# Antibody Fv variants against a Mesorhizobium DUF3168 domain-containing protein

The target, a DUF3168 domain-containing protein from Mesorhizobium: MTLSSEFQQRLRDIDPPLFRLVAGAAAWASLNGEPKTTPAAFVLVEEEHSGENERMTGNVLQRTEADVAVIIVTRNVSDATGGAAADDIEILKEAVRGALIGFEPTSVNNADVVEHISSNLLKAKNGHVWQRELFGAGYYLVEKS

The starting Fv, with heavy (H:) and light (L:) chains each numbered sequentially: VH: QVQLQESGPGLVKPSETLSLTCTVSGFPKSNPSWHWVRQAPGKGLEWLGVIIPRGRTFYNTPFTSRLTISVDTSKNQFSLKLSSVTAADTAVYYCARVELGGKVHWGQGTLVTVSS VL: EIVLTQSPDFQSVTPKEKVTITCRASQSIDDYLHWYQQKPDQSPKLLIKHANQLVSGIPSRFSGSGSGTDFTLTINSLEAEDAATYYCQQKYDYISTFGQGTKLEIK

Predicted structure:
Amino acid sequence: MTLSSEFQQRLRDIDPPLFRLVAGAAAWASLNGEPKTTPAAFVLVEEEHSGENERMTGNVLQRTEADVAVIIVTRNVSDATGGAAADDIEILKEAVRGALIGFEPTSVNNADVVEHISSNLLKAKNGHVWQRELFGAGYYLVEKS
Amino acid sequence: QVQLQESGPGLVKPSETLSLTCTVSGFPKSNPSWHWVRQAPGKGLEWLGVIIPRGRTFYNTPFTSRLTISVDTSKNQFSLKLSSVTAADTAVYYCARVELGGKVHWGQGTLVTVSS
Amino acid sequence: EIVLTQSPDFQSVTPKEKVTITCRASQSIDDYLHWYQQKPDQSPKLLIKHANQLVSGIPSRFSGSGSGTDFTLTINSLEAEDAATYYCQQKYDYISTFGQGTKLEIK
């Protein structure tokens, strides 16, 4: 299990399920236009940064920070029954944050709890809203024995 | 450890309102969803509805006019009201709490009999 | 409404044998299918989430498979304690539904 797949599983476990598609970098890279089904969430480990080795002797131990983005894609429908699409994006953002903030990944060593870093609108066109939710995950890289 | 306990009257007269409360203890932090499920004697499980954080509810179609699910966060209580009951509503009623990460906690169930 | 149809309704089985229970959905539900075990006078117990994910603490003799409309729960070496009624549940729609149940008895 990878950090990305663990994040994806957290999102699939949201109750009731809000996302029809939860996928990773491969699906993101092969995406042509809008996803076939929405609401969709794409989990991308955008960056990992490791500090210097913290041990003078013995096995290597490095503190690592990962930036994990969740790209939310949903239909932005104007409707006569009230702002469903706008409400949907805020509901989806809150659900993603509720699932991820404070959880402790087990796919990496000695993880800190996940924190929210930022949120930004990527685009809103062709009847869709694309929202980026960025999370921080801290853990250690260790020399395998 | 999270524990759930259903409570309410075991006997309800036809046409009246069935009212149940689910009390949670051992409460971890989270924004859970709360479900009610019932089971008529000798029958299968029937999903009634859910309330999610911020109070949004979804009810199974046959119950949309009779069912109200609510939460009182100050008392850690989750409630069900089912109006205009008949003998067909006689069942064991379960509350269930779904945590982030997919863990599900069930109450022990409480039998409600609808009889005159 | 998404209807789940289980098969068989009832099965009498011998310990140590392999048991297979099926659940068919009236429309595609991807992998949003969960399996529950319920013993007499007990609350339901989640066994498998998302079609094939074994829940922590559940014996490895239980497994699940399927996606879309056809799903299977398998018990690879039945134990006496596995006598129970088994339910599939879909959580694809906001309105969840259960299958009608499959009762397993020990011969």

All structures and effects described here are computed predictions rather than measurements, and real binding may differ.

## Around target D15, Q9 and P16

What does H:S33V + L:K91R, in CDR-H1 and CDR-L3, do to the starting design?

Predicted affinity is lower, so the start remains the reference, the design each new mutant is built from and compared with. In it, H:S33 hydrogen-bonds to target D15 and rests against it, while L:K91 forms a salt bridge with the same aspartate and touches target P17. The mutant cannot be placed reliably on the target, and this pair alone does not show which edit is responsible.

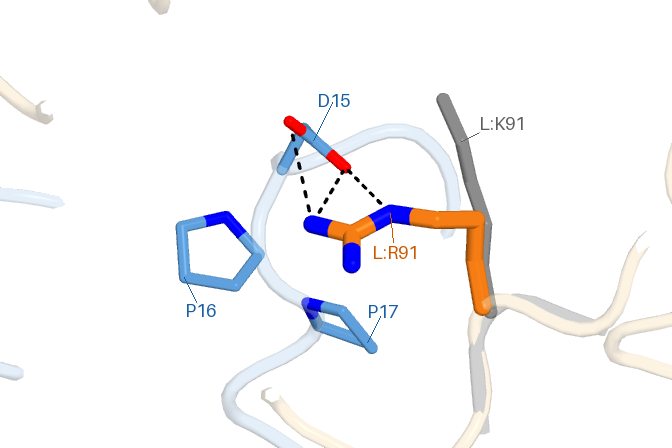
L:K91R is shown near target D15, P16 and P17, with the old side chain gray, the new one orange and the target residues blue. Dashes in these pictures mark polar contacts in a single prediction; a bond that most other predictions lack is treated as absent in the text.

How does L:Q53Y in CDR-L2 fare?

It is predicted to be harmless, with no clear gain, and is not kept. The glutamine hydrogen-bonds to target Q9, whereas the tyrosine lies against that helix residue. One kind of contact appears to substitute for the other.

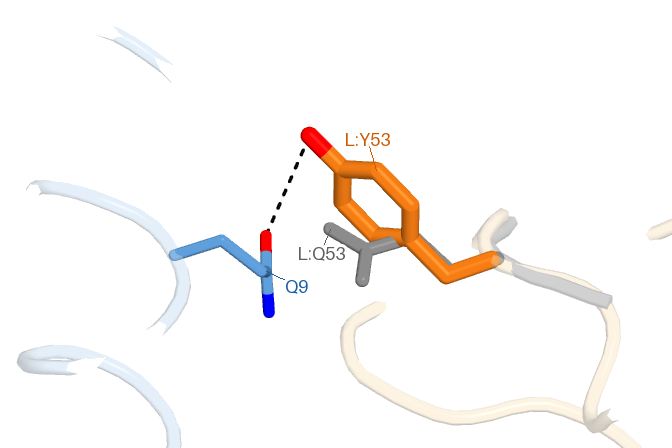
L:Q53Y is shown beside target Q9.

What happens when H:I52Y puts an aromatic ring into CDR-H2?

The calculation strongly disfavors it, and isoleucine stays. H:I52 sits against target P16, a natural pairing of two nonpolar side chains. With tyrosine there is no dependable model of the complex, possibly because the longer, rigid side chain does not fit beside the proline.

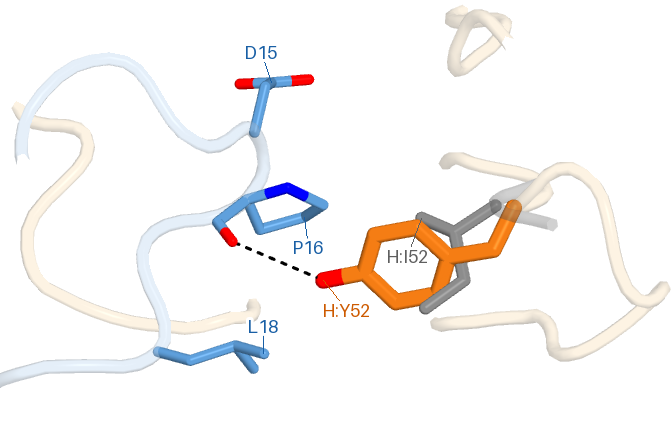
H:I52Y is shown with target D15, P16 and L18.

## CDR-H3 and CDR-H1

What is the effect of H:L100P in CDR-H3?

It is predicted to boost binding, and this mutant becomes the reference. The leucine lies against target G98 and A99 in a helix, while the proline only grazes those two and target R10, D13 and I14. These lighter contacts do not explain the gain. Proline restricts the backbone, so it may hold the loop in a suitable shape.

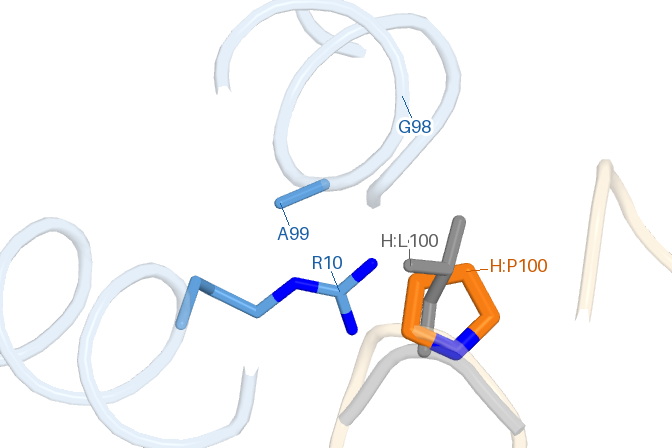
H:L100P is shown with target R10, G98 and A99.

Does the extra methyl group of H:S33T matter?

Predicted affinity is about the same, so the reference keeps serine. Threonine retains both the hydrogen bond and the close contact with target D15. There seems to be room for the methyl group but little reward for it.

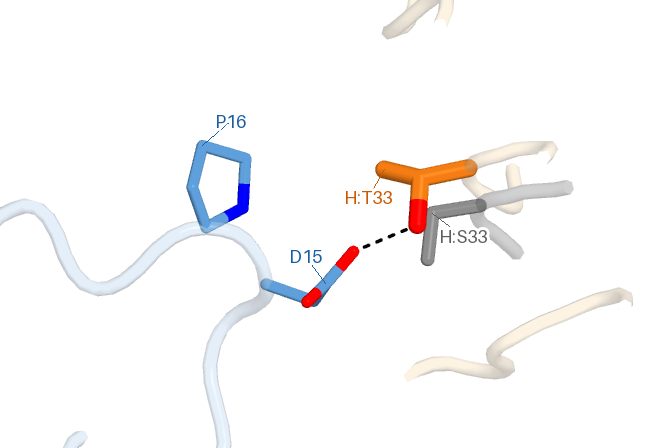
H:S33T is shown beside target D15 and P16.

And what about H:S33V on its own?

This edit is also predicted to be harmless, and the reference is unchanged. Valine still rests against target D15 but has no hydroxyl to bond with it, which suggests that this hydrogen bond is dispensable. The result points to L:K91R, or the combination, as the problem in the first mutant, although that mutant lacks H:L100P.

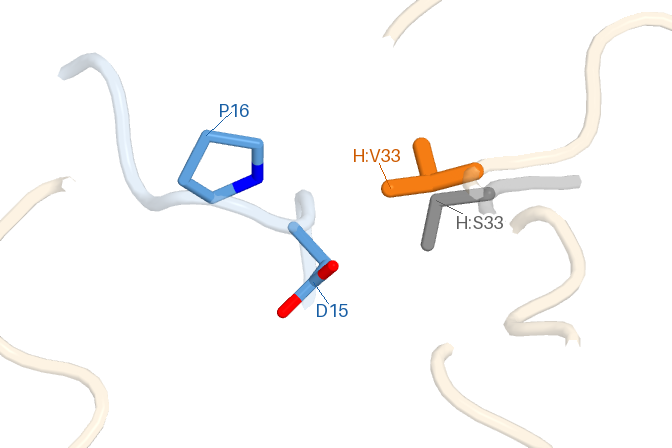
H:S33V is shown beside target D15 and P16.

## The light-chain side

How does CDR-L3 respond to L:Y92E + L:Y94F?

The pair is predicted to diminish binding and is dropped. L:E92 keeps the backbone hydrogen bond to target R20 and replaces the tyrosine's packing against it with a salt bridge. L:F94 touches target P16 and L18, as L:Y94 does, and also reaches target A85 and A86. The contacts give no clear reason for the loss, and neither edit can be singled out. An added salt bridge does not guarantee a better prediction.

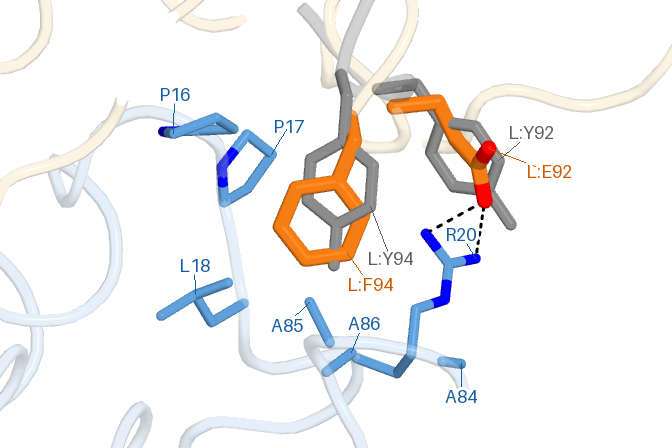
L:Y92E + L:Y94F is shown with target P16, P17, L18, R20, A84, A85 and A86.

What comes of L:Y32W + L:K49L, in CDR-L1 and the framework?

Predicted affinity is far lower, and the reference stands. There, L:Y32 leans on target P17 and hydrogen-bonds to the backbone of target F19, while L:K49 forms a salt bridge with target D13. The mutant's position on the target is uncertain. Leucine cannot pair with a charge, and tryptophan is bulkier than tyrosine and lacks its hydroxyl, so either edit could contribute.

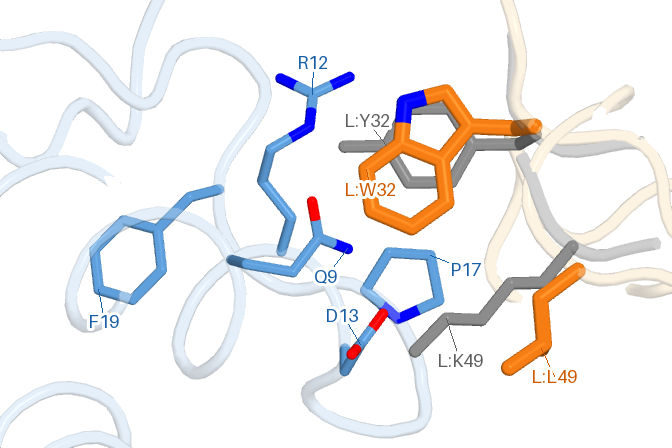
L:Y32W + L:K49L is shown with target Q9, R12, D13, P17 and F19.

## The heavy chain at target D15

What if H:S33D brings a negative charge into CDR-H1?

It is predicted to be very harmful and is not kept. The serine donates a hydrogen bond to target D15, whereas aspartate would set one carboxylate against another. No reliable complex emerges, so repulsion is a likely explanation rather than a modelled contact.

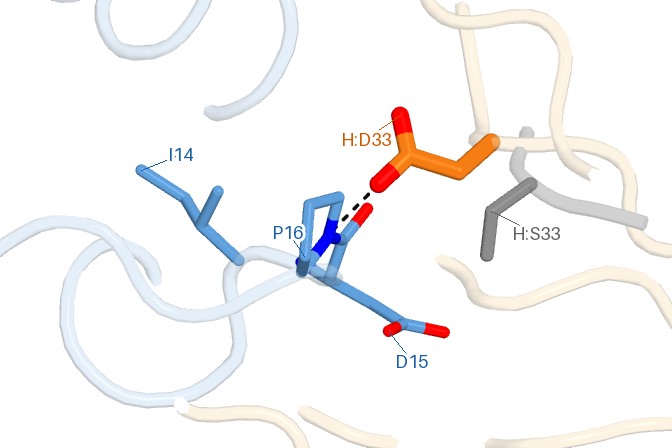
H:S33D is shown with target I14, D15 and P16.

How about a positive charge in CDR-H3, through H:V98R?

The calculation strongly disfavors this too, and valine stays. H:V98 fits against target D15, and the arginine mutant has no trustworthy bound arrangement. Although its charge complements the aspartate, arginine may be too large for a site where H:S33, H:H35 and L:K91 already gather.

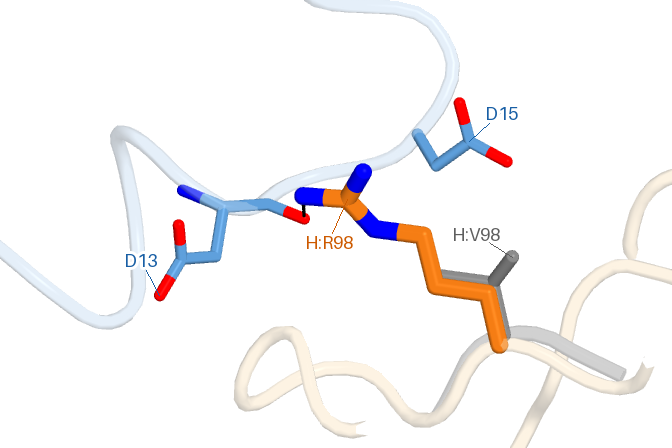
H:V98R is shown with target D13 and D15.

## The CDR1 loops and CDR-H2

What does H:S30P + L:Y32E, one edit in each CDR1, do?

The pair is predicted to be helpful, and both edits enter the reference. Neither serine nor proline at H:30 makes a lasting contact with the target. L:E32 still touches target P17 but lacks the tyrosine's hydrogen bond to the backbone of target F19, so the contacts do not account for the gain. Proline might stiffen its loop, or glutamate might suit the charge of nearby target R12, but their effects cannot be separated.

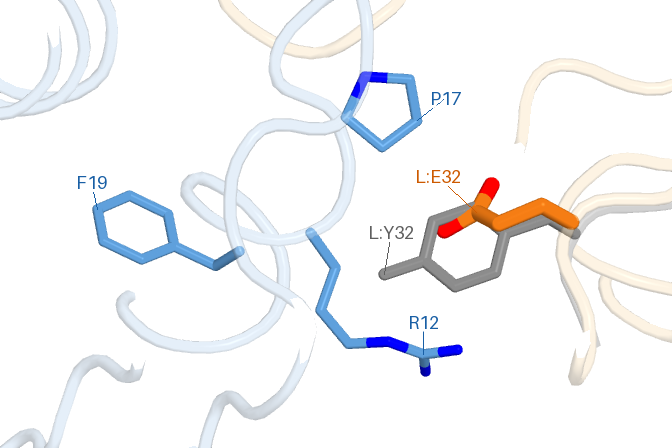
L:Y32E is shown with target R12, P17 and F19.

What follows from H:R56W in CDR-H2?

Predicted affinity is higher, making this mutant the new reference. The arginine only brushes target A85 and I91, whereas tryptophan settles against target E90, I91 and E94. Its broad ring probably covers the isoleucine and the nonpolar stems of the glutamates on this helix.

Elsewhere, H:V50 and H:F58 gain contact with target P16. L:E32 and L:K91 lose theirs with target P17, and L:H50 loses its hydrogen bond to the backbone of target R12.

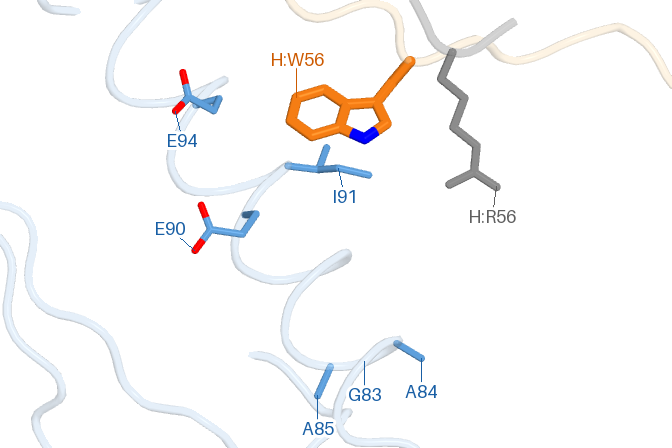
H:R56W is shown with target G83, A84, A85, E90, I91 and E94.

How does the smaller, more polar side chain of H:I52T compare?

It is predicted to diminish binding, so isoleucine remains. Threonine still meets target P16, and L:H50 and L:K91 recover their lost contacts. However, H:W56 parts from target E94 and H:N31 from target G98. Taken with the tyrosine result, this suggests that H:52 needs a medium-sized nonpolar side chain.

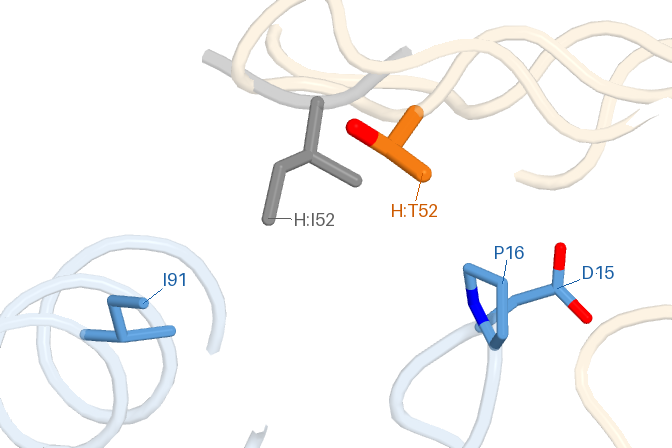
H:I52T is shown with target D15, P16 and I91.

## The charged patch of target R12, D13 and D15

What happens when L:K49R + L:K91W replaces two light-chain lysines?

Predicted affinity falls sharply, and neither edit is kept. In the reference, L:K49 and L:K91 form salt bridges with target D13 and D15, respectively. The mutant cannot be positioned with confidence. Arginine preserves a positive charge while tryptophan removes one and adds bulk, so L:K91W is the likelier cause, though it is not tested alone.

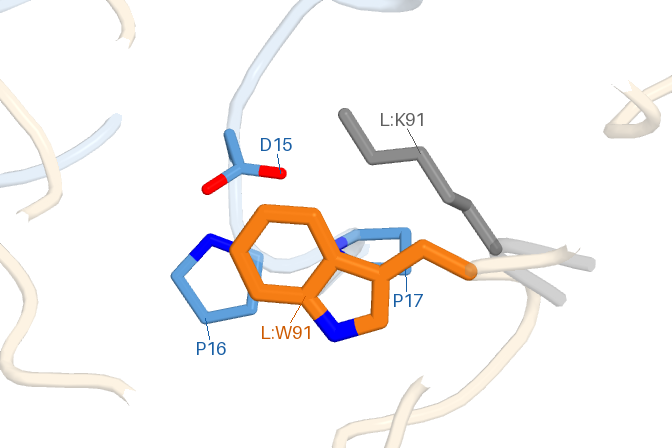
L:K91W is shown with target D15, P16 and P17, with the mutant laid onto the pose of the reference.

What does removing a side chain with H:S33G do?

It is predicted to be very harmful, and serine stays. Glycine loses the hydrogen bond and scarcely reaches target D15. H:V50 also leaves target P16 and H:W56 leaves target E94, while new heavy-chain contacts form with target A85, I91 and G98. Since valine is tolerated without a hydroxyl, the loss probably reflects an unfilled space or a looser loop.

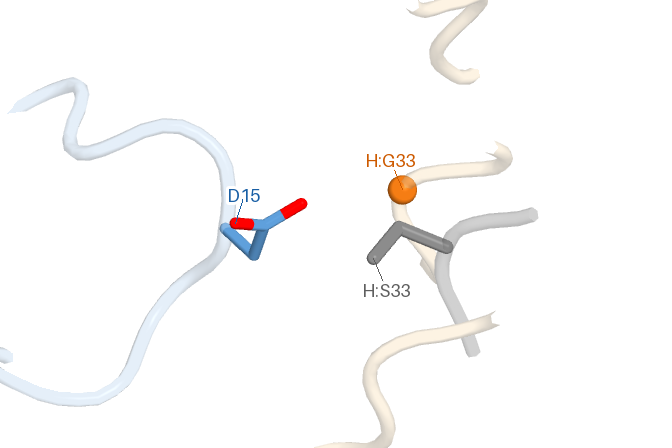
H:S33G is shown beside target D15.

How does L:D31Y + L:K91F, with new rings in CDR-L1 and CDR-L3, fare?

It is heavily disfavored by the calculation, and the reference holds. L:D31 forms a salt bridge with target R12, whereas the tyrosine finds no stable partner. L:F91 lies along target D15, P16 and P17 but gives up the lysine's salt bridge to the aspartate. L:Y94 gains contact with target L18, while H:V50 loses target P16 and H:W56 loses target E94. The added packing apparently cannot replace two charge pairs, though each edit's share is unknown.

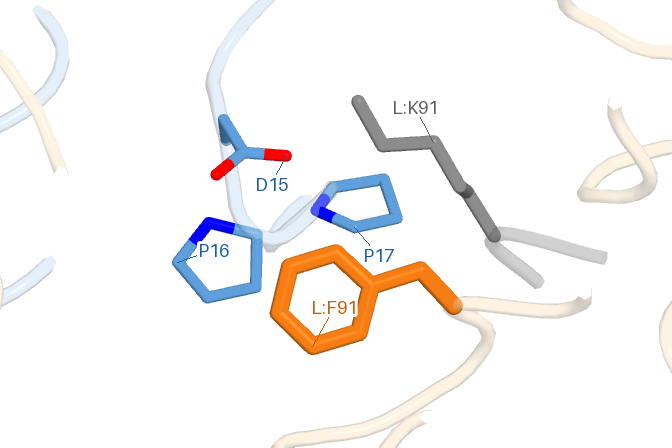
L:K91F is shown with target D15, P16 and P17.

And what of H:S33R, with its long, positive side chain?

Predicted affinity is much lower, so the edit is dropped. Arginine still lies against target D15, but its hydrogen bond goes to that residue's backbone and no salt bridge forms. H:I52 loses contact with target P16, while L:K91 regains target P17. Arginine is probably too large for the space that serine, threonine and valine can occupy.

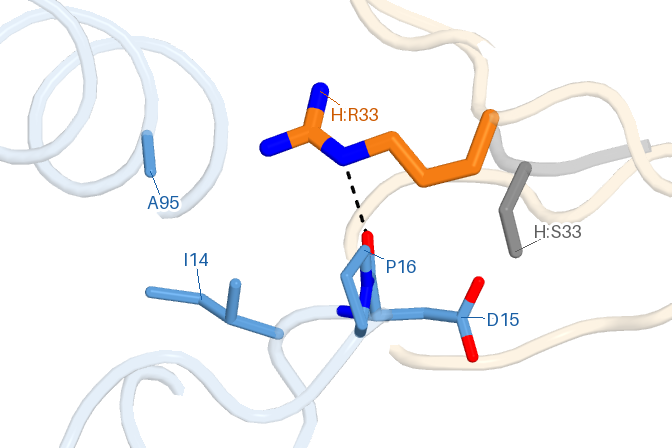
H:S33R is shown with target I14, D15, P16 and A95.

## The interface as a whole

Which design comes out best?

It is the one carrying H:S30P + H:R56W + H:L100P + L:Y32E. Its predicted affinity is far higher than that of the start, and its interface is modelled with confidence.

Its sequence is: VH: QVQLQESGPGLVKPSETLSLTCTVSGFPKPNPSWHWVRQAPGKGLEWLGVIIPRGWTFYNTPFTSRLTISVDTSKNQFSLKLSSVTAADTAVYYCARVEPGGKVHWGQGTLVTVSS VL: EIVLTQSPDFQSVTPKEKVTITCRASQSIDDELHWYQQKPDQSPKLLIKHANQLVSGIPSRFSGSGSGTDFTLTINSLEAEDAATYYCQQKYDYISTFGQGTKLEIK

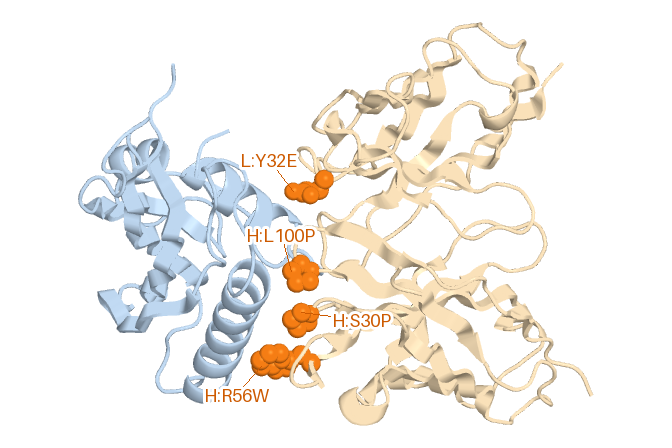
The final complex is shown with the target pale blue, the binder pale orange and the side chains that differ from the start as orange spheres.

What does this target want from a binder?

The predictions favor a close fit around the target loop at D15 and P16. Target D15 takes hydrogen bonds from H:S33 and H:H35, a salt bridge from L:K91 and packing from H:V98. Position H:33 suits a small, uncharged side chain, with serine, threonine and valine about equal. Target P16 is met by the nonpolar H:V50, H:I52 and H:F58.

Around this center, the favored design matches charges: L:D31 with target R12, L:K49 with target D13 and H:R54 with target E94. L:H50 and the backbone of L:Y92 add hydrogen bonds to target D13 and R20, respectively, and L:53 accepts glutamine or tyrosine beside target Q9. The calculation also favors tryptophan at H:56 against the helix bearing target I91, proline at H:100, and H:S30P + L:Y32E as a pair.

The predictions argue against glycine or a charged residue at H:33, arginine at H:98, and tyrosine or threonine at H:52. They also disfavor L:Y92E + L:Y94F and every mutant that replaces L:K49 or L:K91, although those lysines are only ever changed alongside another edit.